Side-chain replacements in a nanobody directed at a STAS domain protein

The target is a STAS domain-containing protein from Nisaea.

Target sequence: MTIIVQSSNTDHDISICGAFDAALAFEAKSAFQLVIDAGGNVRLDMSKTDFIDSSGIGAIVFLYKRLVMQSRTLELHGVNGQPRDLIAMLRLDRAIPTNPLAA

Starting nanobody, numbered sequentially along the chain: QVKLEESGGGLVQAGGSLRLSCAASGRTSSISITGWFRQTPGKERELVAAISSSGIVLHYADSVKGRFTISRDNAKSTVYLQMNSLKPEDTAVYYCAAKSLGGRFAYWGPGTQVTVSS

A model of the two together, with the target as the first chain:
Amino acid sequence: MTIIVQSSNTDHDISICGAFDAALAFEAKSAFQLVIDAGGNVRLDMSKTDFIDSSGIGAIVFLYKRLVMQSRTLELHGVNGQPRDLIAMLRLDRAIPTNPLAA
Amino acid sequence: QVKLEESGGGLVQAGGSLRLSCAASGRTSSISITGWFRQTPGKERELVAAISSSGIVLHYADSVKGRFTISRDNAKSTVYLQMNSLKPEDTAVYYCAAKSLGGRFAYWGPGTQVTVSS
């Protein structure tokens, strides 16, 4: 399981690889805090995220709330499978752009 | 109580490679993230790459994407930065730095010069 952050001066791409459970959510919060401190908008790539639970959802909500407070954006990309089902069931995709169309 | 010491810097031609090492000693169990910053004269320090103590979180600046790789050897308390396809723009003093969870980067090495000639 891996979290990879790629950062420009203004924007960040964060890839979550594996099961986004309590263990990975704990690691993700440290990565998210670095990005929160740096400024800029964030894209969360979940294309290799094969599972998510309440801990993973909580980590995403934590990131979202921190960014919105600073007028910064979060988008979820590549969401599929069980994570897509859970995010839709919780209606989180109504608040956070999820798999947005290019342009 | 954490001491960081860089090694591996030097002069290299563009397109070449260097590997930087950051050896940590002291009370290293509190470290959650170790990273490499670089600084050119007159500019602020730039975070280049970082790795969590577990090795699960990897962070890279876009400017080094695909060229630099951060890794760690926990048995040696050492973090590495493999720098490939070096460009003159990579010329800087490279600093190893470490932080605890929730804190700022508070521990810093003295820095090592990397110079990339064209």

Every structure and outcome described here is computed, and none rests on a binding measurement.

1. The first mutant is L58I, in CDR2 of the binder. L58 forms backbone-to-backbone hydrogen bonds with target I3 and V5, as one strand does with its neighbor in a sheet. The mutant is a far poorer predicted binder than the starting design, which remains the running best. I58 keeps the bonds to both residues, so the contacts do not account for the loss. Leucine and isoleucine differ only in where the side chain branches, but even so small a change can matter in the calculation.

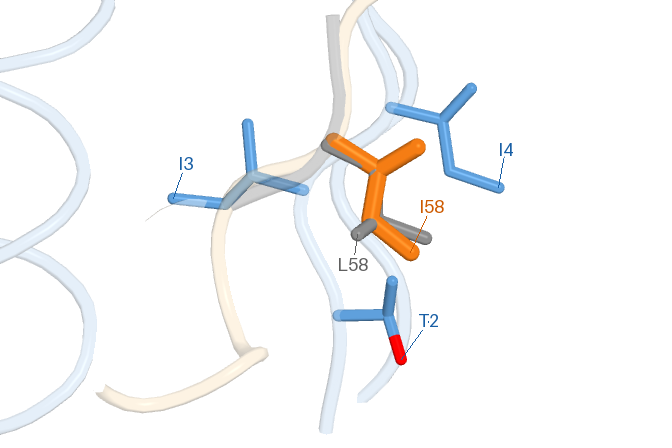
L58I beside target T2, I3 and I4, with the old side chain in gray, the new one in orange and the target's residues in blue. Each close-up shows one of several predicted models, with close polar atoms joined by dashes; a bond that most other predictions lack is treated as absent in the text.

2. I56F puts an aromatic ring into CDR2. Binder I56 rests against target M1, T2 and E27, and its backbone bonds to that of I3. The replacement is expected to reduce affinity and is dropped. F56 retains the backbone bond and the contact with M1 but leaves T2 and E27. Binder S52 gains a hydrogen bond to target E27, while binder D62 no longer lies against target S7. A flat ring probably fits this spot less closely than a compact, branched side chain.

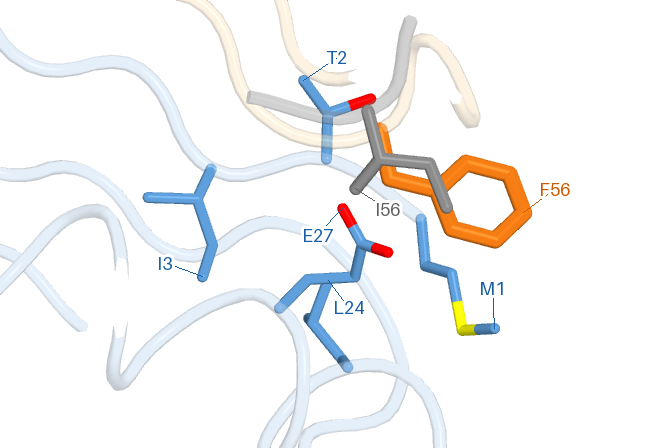
I56F with target M1, T2, I3, L24 and E27.

3. S52G/L58G/H59R alters three CDR2 residues. Binder S52 only grazes target E27, L58 pairs with the backbone of I3 and V5, and H59 lies against V5 and S7 and hydrogen-bonds to S7. This mutant is strongly disfavored by the calculation and is discarded. It yields no reliable model of the complex. Glycine may loosen the paired strand, and arginine may be a poor substitute for the histidine ring, but the three effects cannot be separated.

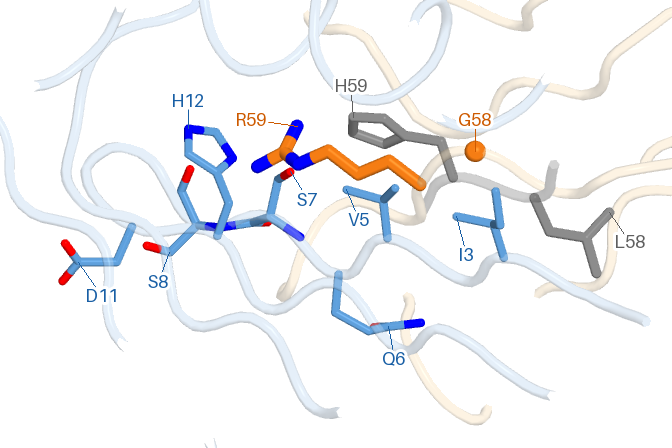
L58G and H59R laid onto the earlier design's pose, near target I3, V5, Q6, S7 and S8.

4. V57Y enlarges a CDR2 residue that sits between two parts of the target, touching I3 on the strand and E27 and A31 on a helix. The replacement is predicted to be very harmful, and the starting design is retained. The mutant cannot be placed on the target with any certainty. The likely reason is that a space suited to valine has no room for a tyrosine ring.

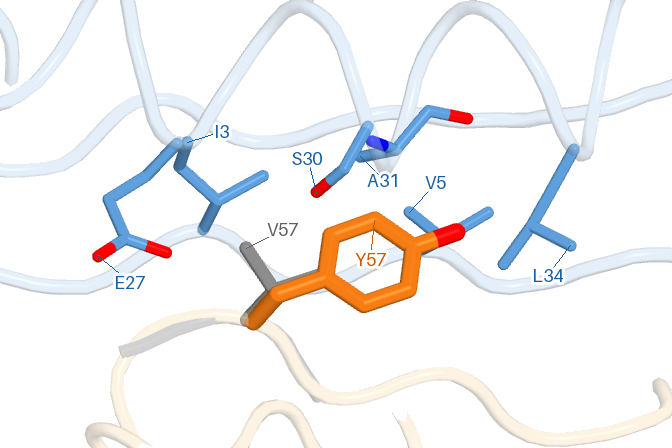
V57Y laid onto the earlier design's pose, among target I3, V5, E27, S30, A31 and L34.

5. S32D introduces a negative charge in CDR1, where binder S32 has no consistent contact with the target. The mutant is a better predicted binder and becomes the running best. D32 forms a hydrogen bond with S30 on the target helix, although binder Y60 loses its side-on contact with target Q6. A carboxylate is a good acceptor for a serine hydroxyl, and this added link to the helix plausibly explains the gain.

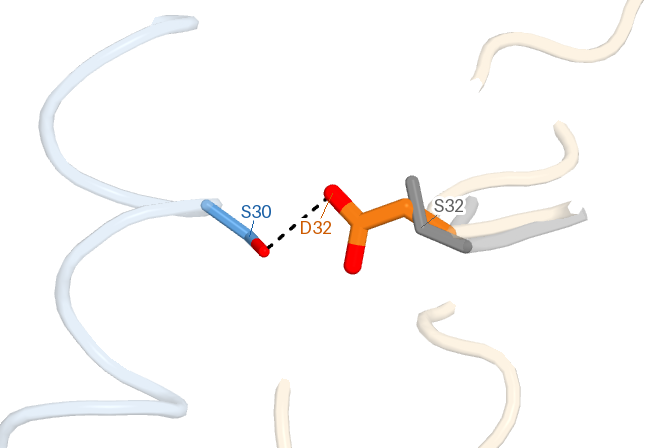
S32D next to target S30.

6. R104P changes a CDR3 residue that makes no lasting contact with the target. The mutant is inferior by the score to the running best and is set aside. P104 makes no lasting contact either, but the bond from binder D32 to target S30 disappears, and binder L101 settles against that serine. Proline restricts the backbone, so it may reshape CDR3 enough to disturb the neighboring CDR1.

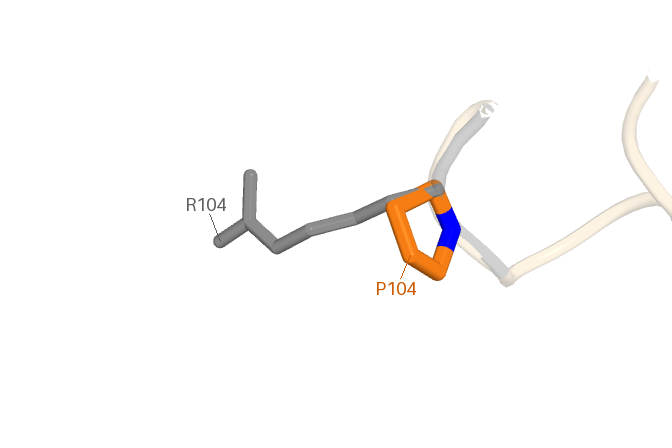
R104P with the old binder laid onto the new pose, where no target residue is close enough to be drawn.

7. H59T shortens a CDR2 side chain that, in the running best, touches target V5 and hydrogen-bonds to S7. The replacement is expected to reduce affinity greatly and is not kept. T59 still touches V5 but lacks the bond to S7. Along the target strand, binder L58 gains contacts with T2 and I4, and binder Y60 with Q6. On the helix, however, binder D32 loses its bond to S30, and binder I33 and F105 both part from L34. Histidine apparently does more than supply a hydrogen bond, and may help hold the nanobody at an angle that lets it reach the helix.

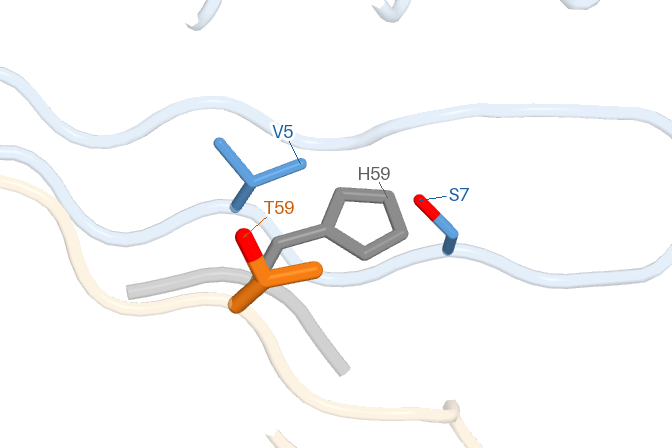
H59T with target V5 and S7.

8. D32Q exchanges the CDR1 aspartate, which hydrogen-bonds to target S30, for a longer, neutral amide. The calculation disfavors the mutant, so D32 stays. Q32 finds no regular partner on the target. Serine also found none, which suggests that polarity alone is insufficient here and that the length or charge of aspartate matters.

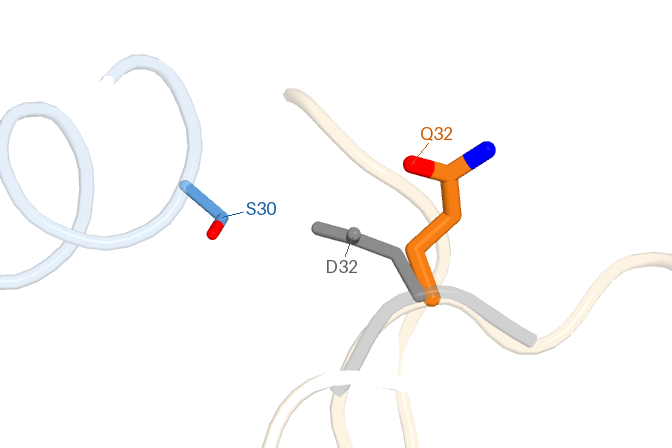
D32Q next to target S30.

9. S54I places a hydrophobic side chain in CDR2, where binder S54 hydrogen-bonds to target E27. The mutant is far inferior by the score and is rejected. No dependable bound arrangement emerges for it. Isoleucine has no hydroxyl to offer the glutamate, and it probably also crowds a charged group that needs water or a polar partner.

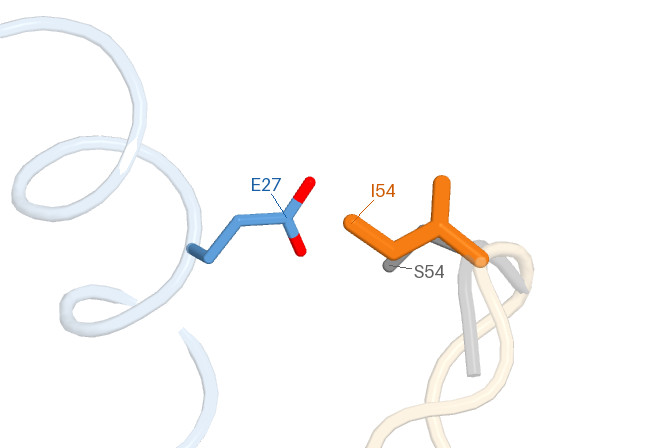
S54I laid onto the earlier design's pose, beside target E27.

10. D32Y/V57P/F105Y touches all three CDRs. Binder D32 bonds to target S30, V57 nestles against I3, E27 and A31, and F105 lies against L34. The combination is predicted to be severely harmful and goes no further. Its position on the target is unresolved. Proline lacks a backbone NH and could distort the strand between binder I56 and L58, while Y32 gives up the carboxylate, but no one replacement can be assigned the blame.

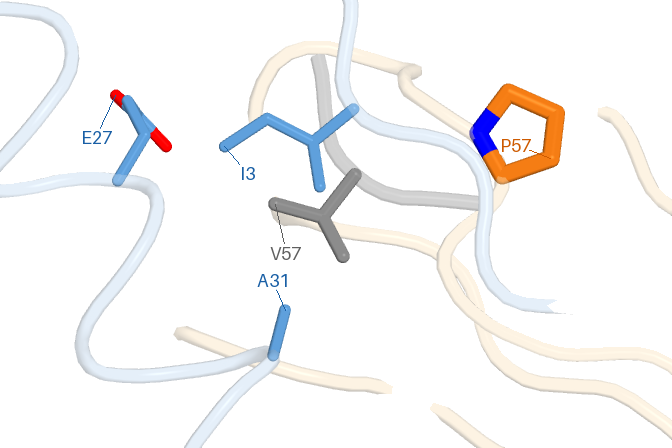
V57P laid onto the earlier design's pose, with target I3, E27 and A31.

11. G103D adds an acidic side chain to a CDR3 glycine that has no persistent contact with the target. The mutant is a poorer predicted binder, and the running best is unchanged. D103 gains no stable partner. Binder Y60 regains contact with target Q6, and binder L101 meets target S30, but the bond from D32 to that serine is lost. The pattern resembles that of R104P, and suggests that removing a flexible glycine shifts the loop at the expense of CDR1.

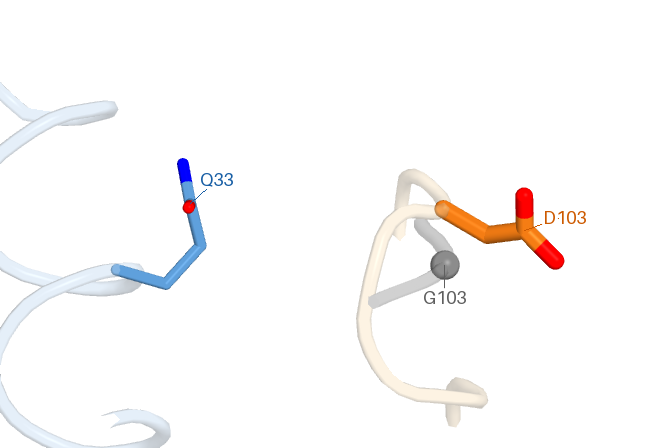
G103D near target Q33.

12. I33T/S52T/K99E makes one replacement in each CDR. Binder I33 leans on target S30 and L34, S52 brushes E27, and K99 has no regular contact. The mutant is expected to have much lower affinity and is dropped. The modelling gives no trustworthy complex. A weaker hydrophobic contact at 33, extra bulk at 52 and the charge reversal at 99 are all possible causes, and this mutant does not distinguish among them.

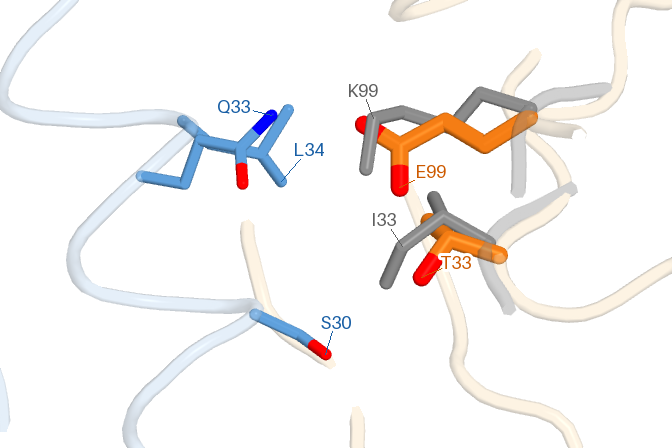
I33T and K99E laid onto the earlier design's pose, with target S30, Q33 and L34.

13. S54R/L58N/K99W changes two CDR2 residues and one in CDR3. Binder S54 bonds to target E27, L58 pairs with the backbone of I3 and V5, and K99 does not consistently reach the target. The calculation disfavors this mutant heavily, and the running best stands. Again no reliable pose is found. Arginine might in principle pair with E27, but it is much longer than serine. The result is consistent with the sensitivity already seen at binder positions 54 and 58, without isolating either.

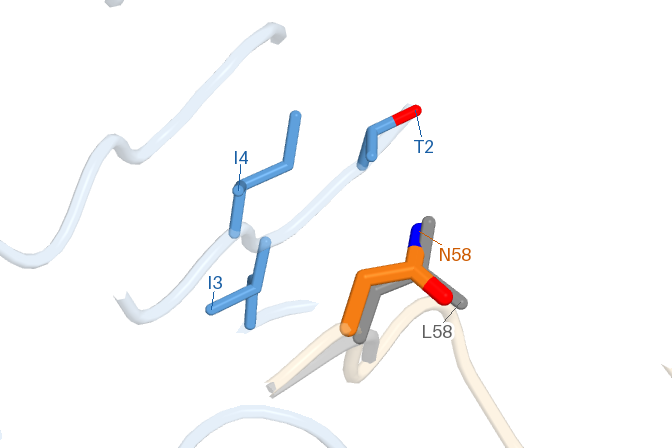
L58N laid onto the earlier design's pose, beside target T2, I3 and I4.

14. I56Y returns to the CDR2 isoleucine that rests against target M1, T2 and E27 and bonds through its backbone to I3. The replacement is predicted to be harmful and is not carried forward. Y56 keeps only the backbone bond. As with phenylalanine, binder S52 gains a hydrogen bond to target E27 without making up the deficit. The two results together suggest that this site suits an aliphatic side chain better than a ring.

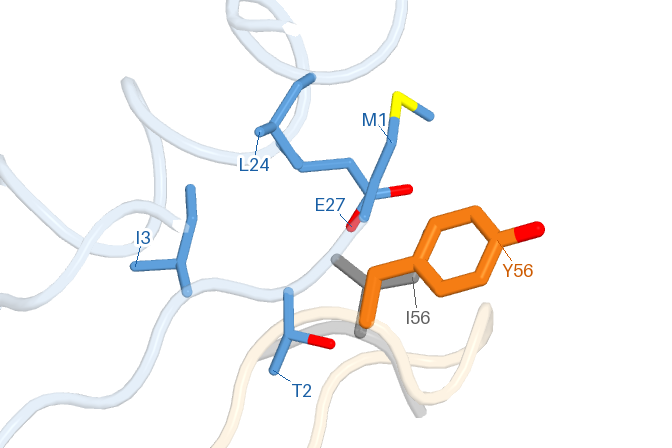
I56Y with target M1, T2, I3, L24 and E27.

15. S30I/I33L/S100P alters CDR1 and CDR3. The binder's own S30 and S100 have no lasting contact with the target, while its I33 touches target S30 and L34. The mutant is superior by the score, and all three replacements enter the running best. L33 lies against target L34, I30 and P100 remain without regular contacts, and binder F105 largely withdraws from L34. The contacts therefore do not explain the gain. Proline may steady CDR3, or the new side chains may settle CDR1, but none can be credited individually.

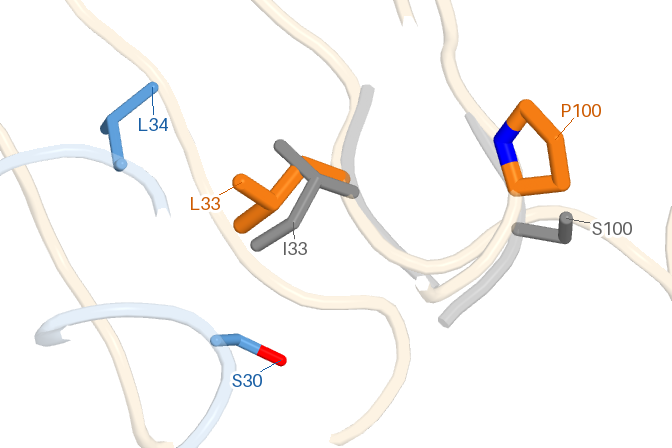
I33L and S100P with target S30 and L34.

16. A106D adds a charge in CDR3, at an alanine with no consistent target contact. The replacement is predicted to be harmless but brings no clear gain, so A106 is retained. D106 also stays clear of the target. The position probably lies far enough from the interface for a charge to matter little.

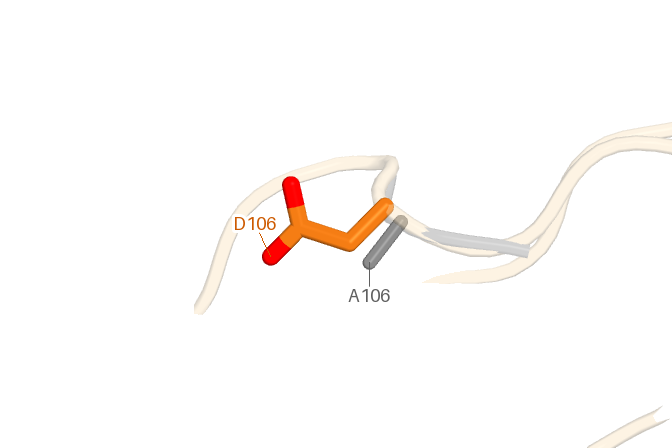
A106D, with no target residue close enough to be drawn.

17. F105W enlarges a CDR3 ring that now only skims target L34. The replacement is expected to enhance affinity and joins the running best. W105 likewise makes only a glancing contact with L34, so the contacts offer no clear explanation. The larger ring may support the surrounding loops or shield the hydrophobic edge of the interface.

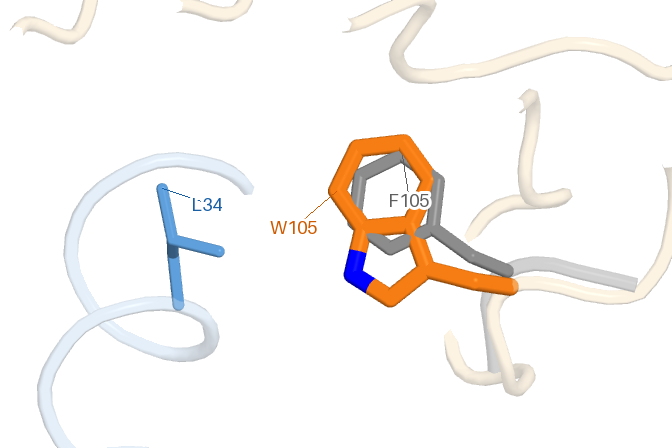
F105W beside target L34.

The best design overall carries S30I/S32D/I33L/S100P/F105W. It is a far better predicted binder than the starting nanobody, and its interface is modelled with confidence.

Final sequence: QVKLEESGGGLVQAGGSLRLSCAASGRTSIIDLTGWFRQTPGKERELVAAISSSGIVLHYADSVKGRFTISRDNAKSTVYLQMNSLKPEDTAVYYCAAKPLGGRWAYWGPGTQVTVSS

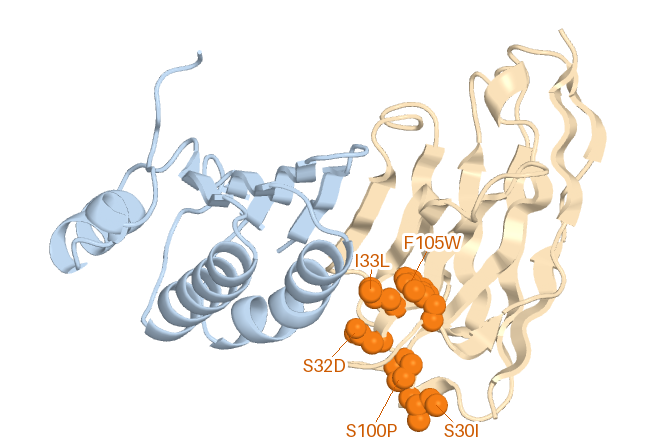
The whole final complex, with the target in pale blue, the binder in pale orange and the side chains that differ from the start as orange spheres.

The predictions favor a binder that pairs with the target's N-terminal strand while also holding the adjacent helix. Binder I56, L58, Y60 and D62 make backbone bonds to target I3, V5 and S7, and binder K65 lies against Q6. The side chains in this stretch are best left as they are: a branched aliphatic residue at 56, a small hydrophobic one at 57, leucine at 58, and histidine at 59, which bonds to target S7 and in the final model also reaches L34.

On the helix, the calculations favor a small hydroxyl at binder 54 for target E27 and an aspartate at binder 32 for target S30. In the final model, binder L33 also rests against target S30, and framework L47 gives L34 a hydrophobic partner. Tryptophan is preferred to phenylalanine at binder 105, while I30, L33 and P100 are supported only as a set. The changes to avoid, according to the predictions, are aromatic rings at binder 56 or 57, isoleucine at 54 or 58, threonine at 59, glutamine at 32, and CDR3 replacements such as G103D and R104P that cost D32 its hydrogen bond.